The target is a JmjC domain-containing protein from Cyanobacteriota, and the sequence here may be just one domain of it. The site is made mostly of beta strands bearing aliphatic, aromatic and a few charged side chains, with loops and a little helix alongside.

Target sequence: MGPGGHTTCLHYDPVDSLLIQLQGSKKVVLFSPQELNNLYPFPVSVHLKHGLKLRASYSQVYPDRPDFSEFPKLKQALQQRYDLTLQAGEVLYIPAGWWHEVTTLGDEVVCSINRFWHPHPLTSAAWSWNKWRVHLGSALALPKILWEGMSNPKTWQSLMRRI

The starting design is an 88-residue minibinder: DDDAASAVVVISPDPDAPREFASPADDDDEDRLDRLVDGLRDVGEELGIDAMSVERLSDNSAELSFKDSGVSYVFYNNDGKLSVEVRQ

Predicted starting complex, target first:
């Protein structure tokens, strides 16, 4: 996390995504869904305390600043990492379950658009463990979300936009 | 190599730049091509980009074209596996 760029937390999504790079460049670090246990995702129970502000689909590790004393299996994941640079005019397709960390590059304005859609075979995609962790996390987040919505109507409006 | 975990695809108008990856077969998804085509078409229409067009070639193939560069990408659905051919 240098002062010259913004980096998203390493995470996966339960949906397919397109990242459309309009202006500037982004660095993308990716890992296969097979690396789930080597990337130390937050436990699903974080949703009880944090709702959707911290998610079980987020990784606790920073691939470019690894802590092998705390996260020893990260060594195995780093042997299988993918690095790419997405230039303006390019589109990146990221299938559901793929881990990614995105860093904006350079000093100029960076502009990207994301599009998401659900994988469609109803049976096979629904049974992977990485997707079940997302569903369980959402269920565990619900009491916290409802409490915050009942206590603050502006929070409710913000929540509806995130869905 | 059909067991490769890489299904990530970079679509570039620069013919010298793109990475091409096949989707893994472990996620049987016969509708992935349809959703990719719809997503790419929606992006082109929303952004008003006449330079990027998507055309269905068959039930199992589609073509993304960049008019300015002449580069095109042909996507195939081979029994639930997505594969990509770059032309021009």
């Amino acid at each position: 996390m240098g002062p010259g760029g913004h980096t998203t937390c390493l995470h996966y999504d339960p949906v397919d995504s397109l990242l459309i790079q309009l202006q500037g460049s982004k660095k993308v670090v990716l890992f296969s869904p097979q690396e789930l246990n080597n990337l130390y995702p937050f436990p699903v129970s974080v949703h009880l305390k944090h709702g959707l502000k911290l998610r079980a689909s987020y990784s606790q590790v920073y691939p470019d600043r690894p802590d092998f004393s705390e996260f020893p299996k990260l060594k195995q994941a780093l042997q299988q990492r993918y690095d790419l640079t997405l230039q303006a005019g390019e589109v990146l397709y990221i299938p559901a379950g793929w881990w990614h960390e995105v860093t904006t590059l350079g000093d100029e304005v960076v502009c990207s658009i994301n599009r998401f859609w659900h994988p469609h075979p109803l049976t096979s995609a629904a049974w992977s463990w990485n997707k079940w962790r997302v569903h369980l996390g959402s269920a565990l987040a619900l009491p916290k979300i409802l409490w915050e919505g009942m206590s603050n109507p502006k929070t409710w409006q913000s929540l509806m936009r995130r869905i | 190599d059909d067991d490769a975990a890489s299904a990530v695809v970079v679509i570039s108008p620069d013919p010298d730049a793109p990475r091409e990856f096949a989707s893994p077969a472990d996620d049987d998804d016969e509708d992935r091509l349809d959703r990719l085509v719809d997503g790419l078409r929606d992006v082109g229409e929303e952004l008003g980009i006449d330079a990027m067009s998507v055309e269905r070639l068959s039930d199992n193939s589609a073509e993304l074209s960049f008019k300015d560069s002449g580069v095109s990408y042909v996507f195939y659905n081979n029994d639930g596996k997505l594969s990509v051919e770059v032309r021009q």

All structures and binding effects here come from a computer model, and none has been measured.

At the start, the binder's first strand pairs with a target strand, Val9 and Ile11 making backbone hydrogen bonds to target Tyr93 and Val91. The binder's first helix lays Leu36, Leu40, Val43 and Leu47 against target Tyr93, Leu18, Ile20 and Ile113, respectively, while its Arg35 and Glu46 form salt bridges with target Asp16 and Arg115. Each round mutates the best binder so far, the incumbent, and is compared with it.

Round 1 tries A5E+D29N, which is predicted to bind far worse. Both positions are in binder loops, where Ala5 has no stable target contact and Asp29 only grazes target Pro121. The variant cannot be placed on the target with confidence. Such sparse contacts don't explain so large a loss, and the two mutations can't be judged separately.

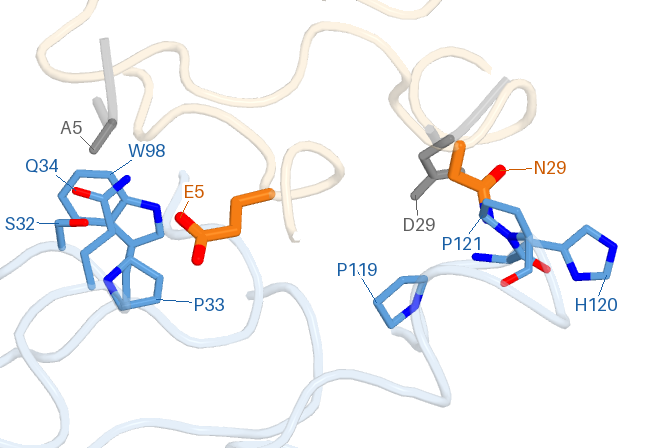
A5E+D29N laid onto the earlier design's pose, with old side chains in gray, new ones in orange, and target residues, including Gln34, Trp98 and Pro121, in blue. Throughout, dashed lines are the polar contacts of just the one model drawn; the text follows the consensus of the predictions, so the two can differ.

Round 2 is R35Q+L36K, and the predicted effect is strongly negative. In the incumbent's first helix, Arg35 pairs with target Asp16 and rests against Trp117 and Pro119, while binder Leu36 lies on target Tyr93. No reliable binding mode emerges for the variant. Putting a charged lysine where leucine covers an aromatic ring is a plausible cause, though the arginine is lost at the same time.

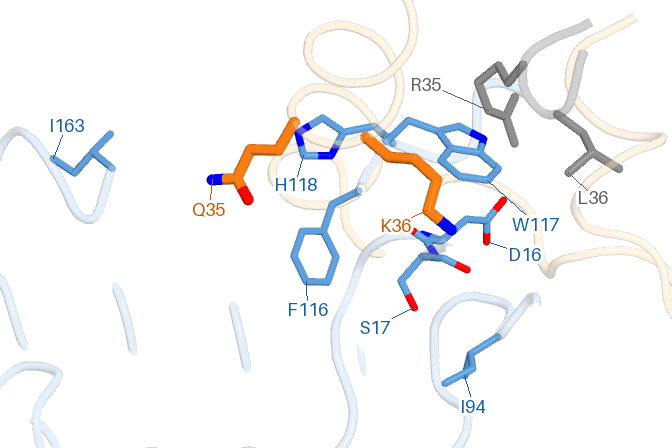
R35Q+L36K overlaid on the earlier pose, with target residues including Asp16, Ile94 and Trp117.

Round 3 makes V10K, which outperforms the incumbent in silico. Val10, on the binder's first strand, sits against target Leu84. Lysine instead runs along target Leu86 and Glu90, forms a salt bridge with that glutamate and hydrogen-bonds to the backbone of Thr85. It probably suits this mixed surface because its hydrocarbon stem can pack while its amine reaches polar partners. V10K is carried forward.

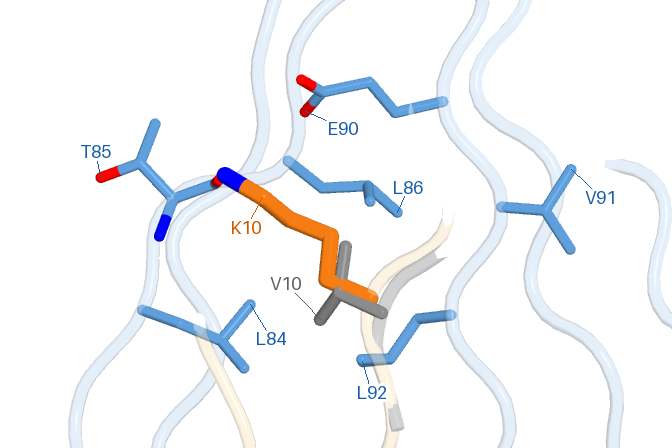
V10K with target residues including Leu84, Thr85, Leu86 and Glu90.

With L40G in round 4, the design is expected to be a much weaker binder. Leu40 belongs to the nonpolar face of the binder's first helix and covers target Leu18, and without it the model finds no convincing pose. Glycine removes the side chain and is also a poor helix former, so both packing and helix stability may suffer.

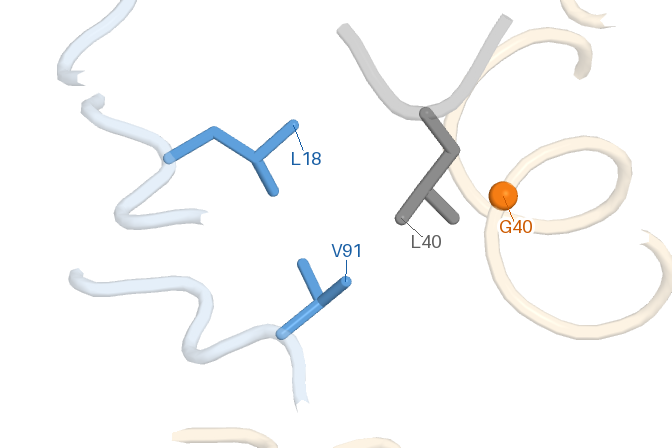
L40G beside target Leu18 and Val91.

Round 5, K10A, underperforms by a wide margin in silico. Alanine only brushes target Val91 and Leu92, giving up the salt bridge to Glu90, the hydrogen bond to Thr85 and the packing against Leu86. Together with round 3, this suggests that binder position 10 benefits from reach and a positive tip, which neither valine nor alanine offers. Lys10 stays.

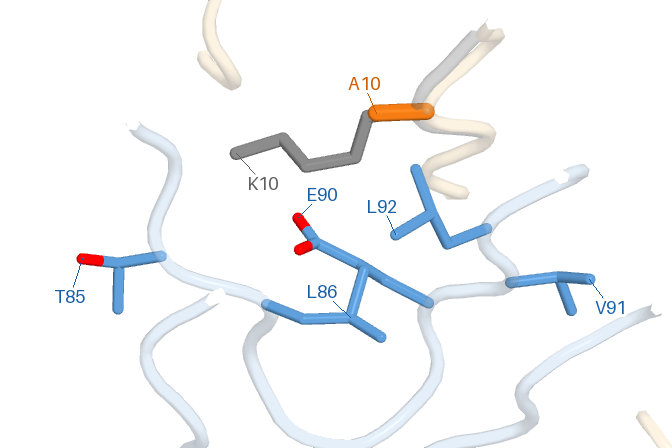
K10A with target Thr85, Leu86, Glu90, Val91 and Leu92.

Round 6 introduces D31I, and the variant is predicted to bind much worse. Asp31, early in the binder's first helix, has only a glancing contact with target His120, and the isoleucine version has no trustworthy pose. That contact hardly accounts for the result. Aspartate often stabilizes the beginning of a helix, so the cost may lie in the binder's own structure.

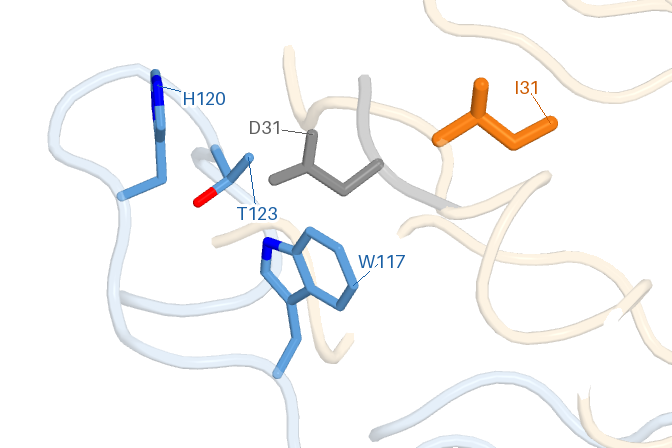
D31I placed on the earlier pose, near target Trp117, His120 and Thr123.

For round 7, D28S+R35I, the predicted effect is large and negative. Binder loop residue Asp28 lightly touches target Thr123 and Ser124, whereas serine keeps no steady contact. In the helix, Ile35 trades the salt bridge to target Asp16 for packing against His120. The lost charge pair could matter, as could a beta-branched residue in a helix, but the loop mutation can't be excluded.

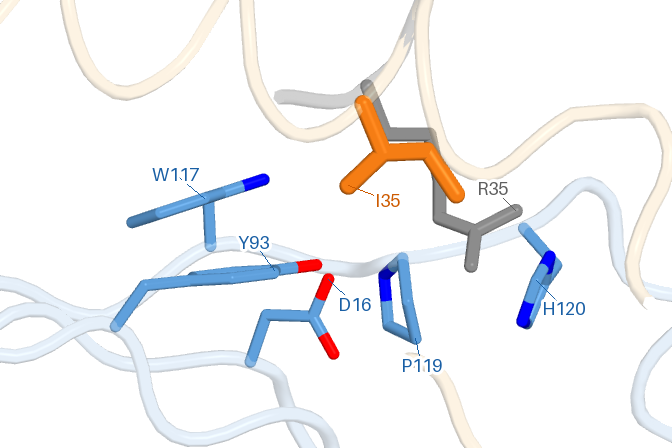
R35I, with the old binder laid onto the new pose, among target residues including Asp16, Trp117 and His120.

Round 8 combines V9A+A22V and is expected to give a far weaker binder. On the binder's first strand, position 9 keeps its backbone hydrogen bond to target Tyr93. On the second, position 22 still sits against target Tyr82 and Trp98. With the partners unchanged, the contacts offer no explanation. Alanine may support the strand less well than valine, or the larger residue at 22 may fit the aromatics poorly.

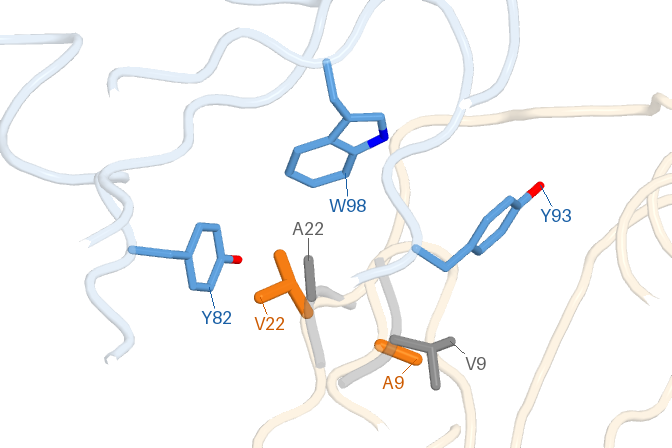
V9A+A22V with target Tyr82, Tyr93 and Trp98.

In round 9, D38E+V43M heavily underperforms in silico. Both are in the binder's first helix, where Asp38 has no lasting target contact and Val43 meets target Ile20. The variant's placement is too uncertain to read new contacts from. A long methionine might not fit where a compact valine does, although it is never tested alone.

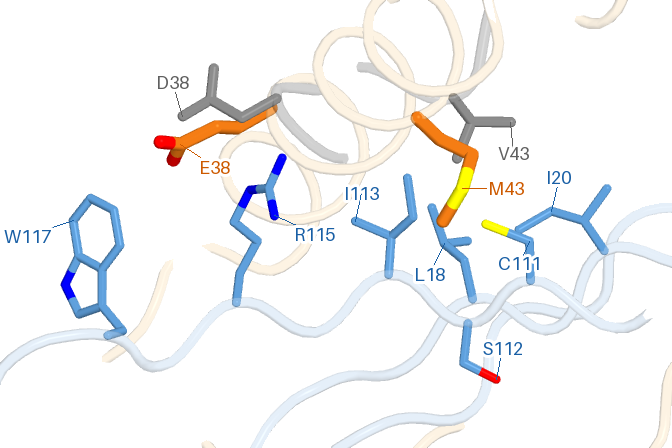
D38E+V43M superposed on the earlier pose, with target residues including Leu18, Ile20, Ile113 and Arg115.

Round 10 brings V9I+D28A, which is predicted to bind better. Binder Ile9 retains the backbone hydrogen bond to target Tyr93 and now packs against that residue too. Ala28 drops the faint loop contacts with target Thr123 and Ser124, and elsewhere binder Glu20 gains a hydrogen bond to the backbone of target Thr85. Isoleucine keeps valine's strand-friendly branching and adds nonpolar surface, which is an attractive explanation, but removing the aspartate may also contribute. Both mutations join V10K in the incumbent.

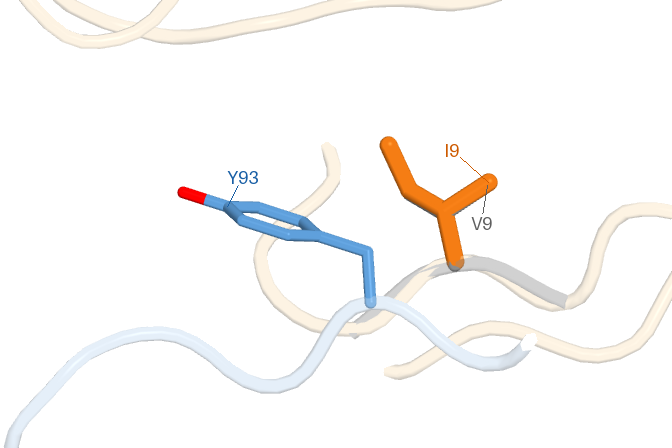
V9I next to target Tyr93.

Round 11 tests A7I, and the predicted effect is negative. Ala7, on the binder's first strand, sits against target Trp98. Isoleucine loses that contact and only skims Tyr93 and Pro95. Binder Arg35 picks up packing on target Pro119, while binder Glu20 loses its bond to Thr85. A methyl group seems to fit beside the tryptophan in a way that a bulkier, branched side chain does not.

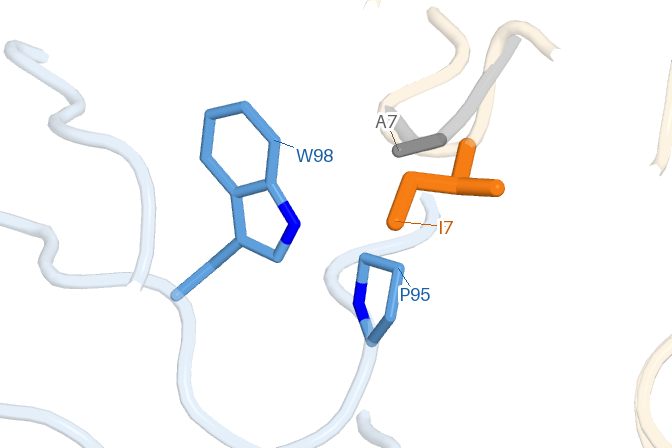
A7I with target Pro95 and Trp98.

Round 12, D42E, leaves predicted binding essentially unchanged. This residue in the binder's first helix goes from grazing target Asn114 to grazing Arg115. The charge is the same and the extra length yields no salt bridge, as might be expected at the edge of an interface. The incumbent keeps Asp42.

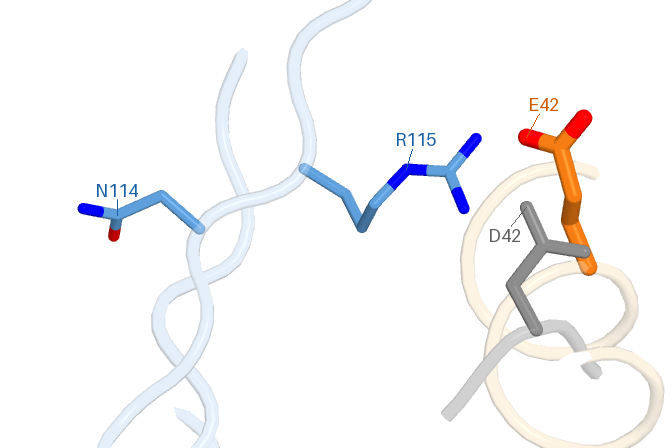
D42E near target Asn114 and Arg115.

Round 13 makes R35S, and the result is expected to be a stronger binder. Serine gives up the salt bridge to target Asp16 and lies against Trp117. Binder Asp29 now packs against target His120 and hydrogen-bonds to its backbone, though it also comes near the like-charged Asp16, and binder Glu20 loses its bond to target Thr85. Perhaps the smaller side chain lets the neighbouring loop settle onto the target.

The salt bridge is therefore dispensable in this background, which cautions against blaming rounds 2 and 7 on its loss alone. Those rounds use different replacements, each with a second mutation. R35S is carried forward.

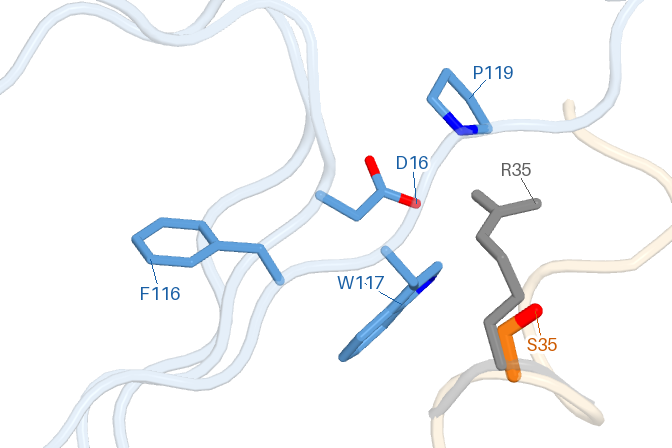
R35S with target Asp16, Phe116, Trp117 and Pro119.

Round 14 tries A7I+A51K, which is predicted to bind worse. Binder Ile7 again exchanges packing on target Trp98 for marginal contact with Tyr93 and Pro95, and loop position 51 has no steady partner as either alanine or lysine. Binder Pro13, Asp26 and Asp29 also lose their packing against target Gly89, Gln34 and Thr123, respectively. The resemblance to round 11 points toward A7I.

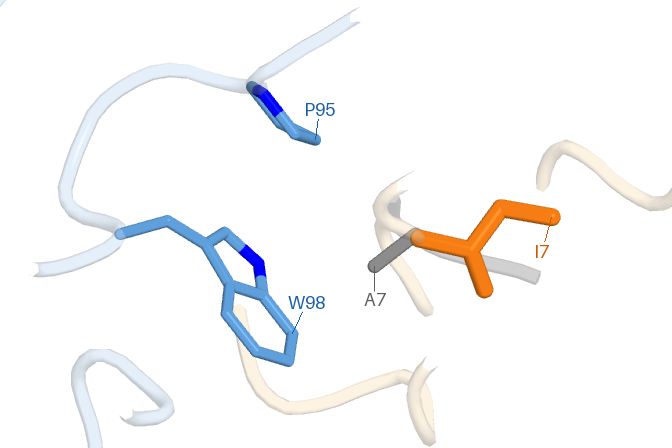
The A7I mutation beside target Pro95 and Trp98.

Round 15 applies A7I alone to the same incumbent, and it underperforms severely in silico. Isoleucine now rests on target Pro95 in place of Trp98. Binder Pro24 and Glu46 gain packing on target Trp98 and Ile113, but binder Val8, Asp26 and Asp29 lose theirs on target Leu92, Gln34 and Thr123. The extra bulk appears to shift the binder well beyond the mutated site. The contacts don't explain why the loss is milder with A51K present.

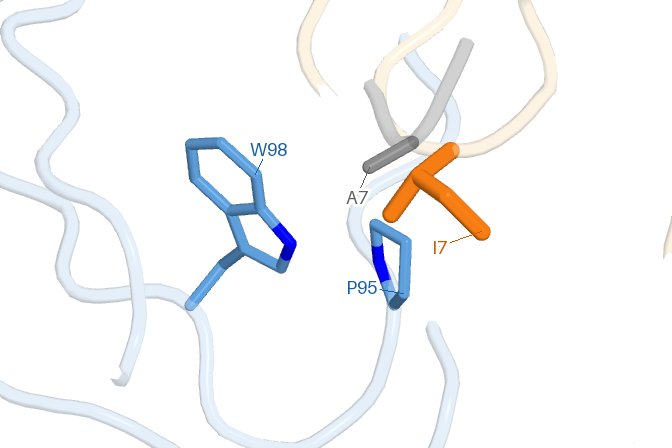
Close-up of A7I, with target Pro95 and Trp98 drawn.

Round 16 pairs A7I+G39A, and the predicted effect is about neutral. Binder Ile7 once more only skims target Tyr93 and Pro95. In the first helix, Gly39 barely reaches target Leu18, whereas alanine packs against Trp117. Binder Ser35 gains a hydrogen bond to that tryptophan and binder Glu30 a salt bridge to target Lys131, while binder Asp29 loses both its hold on target His120 and its closeness to Asp16.

Set against round 15, G39A appears to offset the cost of Ile7, possibly through added packing and a steadier helix. It is untested with Ala7, and neither mutation is kept.

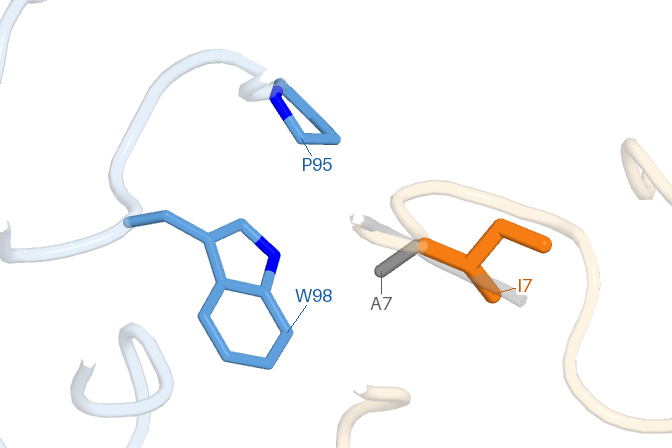
A7I shown alongside target Pro95 and Trp98.

The best design overall is the one from round 13, carrying V9I+V10K+D28A+R35S, and it is predicted to bind far better than the start, with a confidently modelled interface.

Final sequence: DDDAASAVIKISPDPDAPREFASPADDADEDRLDSLVDGLRDVGEELGIDAMSVERLSDNSAELSFKDSGVSYVFYNNDGKLSVEVRQ

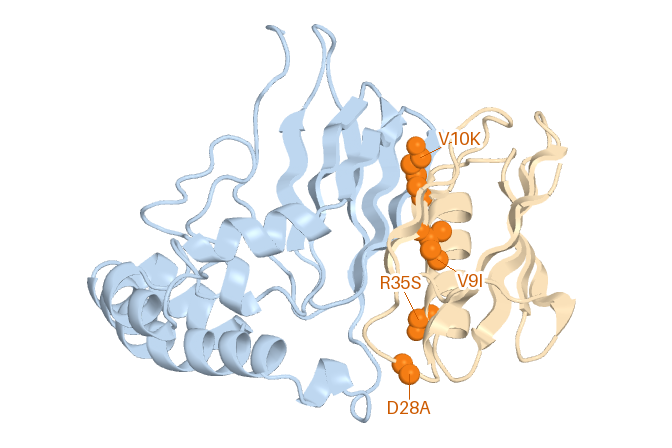
The whole final complex, with the target in pale blue, the binder in pale orange and side chains that differ from the start as orange spheres.

For this target, the predictions favor a binder strand that pairs through positions 9 and 11 with the backbone of target Tyr93 and Val91. Along that strand they favor a small alanine at 7 against target Trp98, and a long, positive lysine at 10 reaching target Thr85 and Glu90. A branched nonpolar residue also looks suitable at 9, though the gain with isoleucine is shared with D28A.

On the binder's helix, the favored design keeps a nonpolar face of Leu36, Leu40, Val43 and Leu47 over target Tyr93, Leu18, Ile20 and Ile113, with the most direct evidence for Leu40. Binder Glu46 pairs with target Arg115, and serine is preferred to arginine at 35, beside target Trp117. Binder Asp29, Glu30 and Asp31 gather around target His120.

The predictions argue against isoleucine at binder position 7 or 31, alanine at 10 and glycine at 40. Lysine at 36, methionine at 43 and valine at 22 also deserve caution, although each appears only alongside another mutation.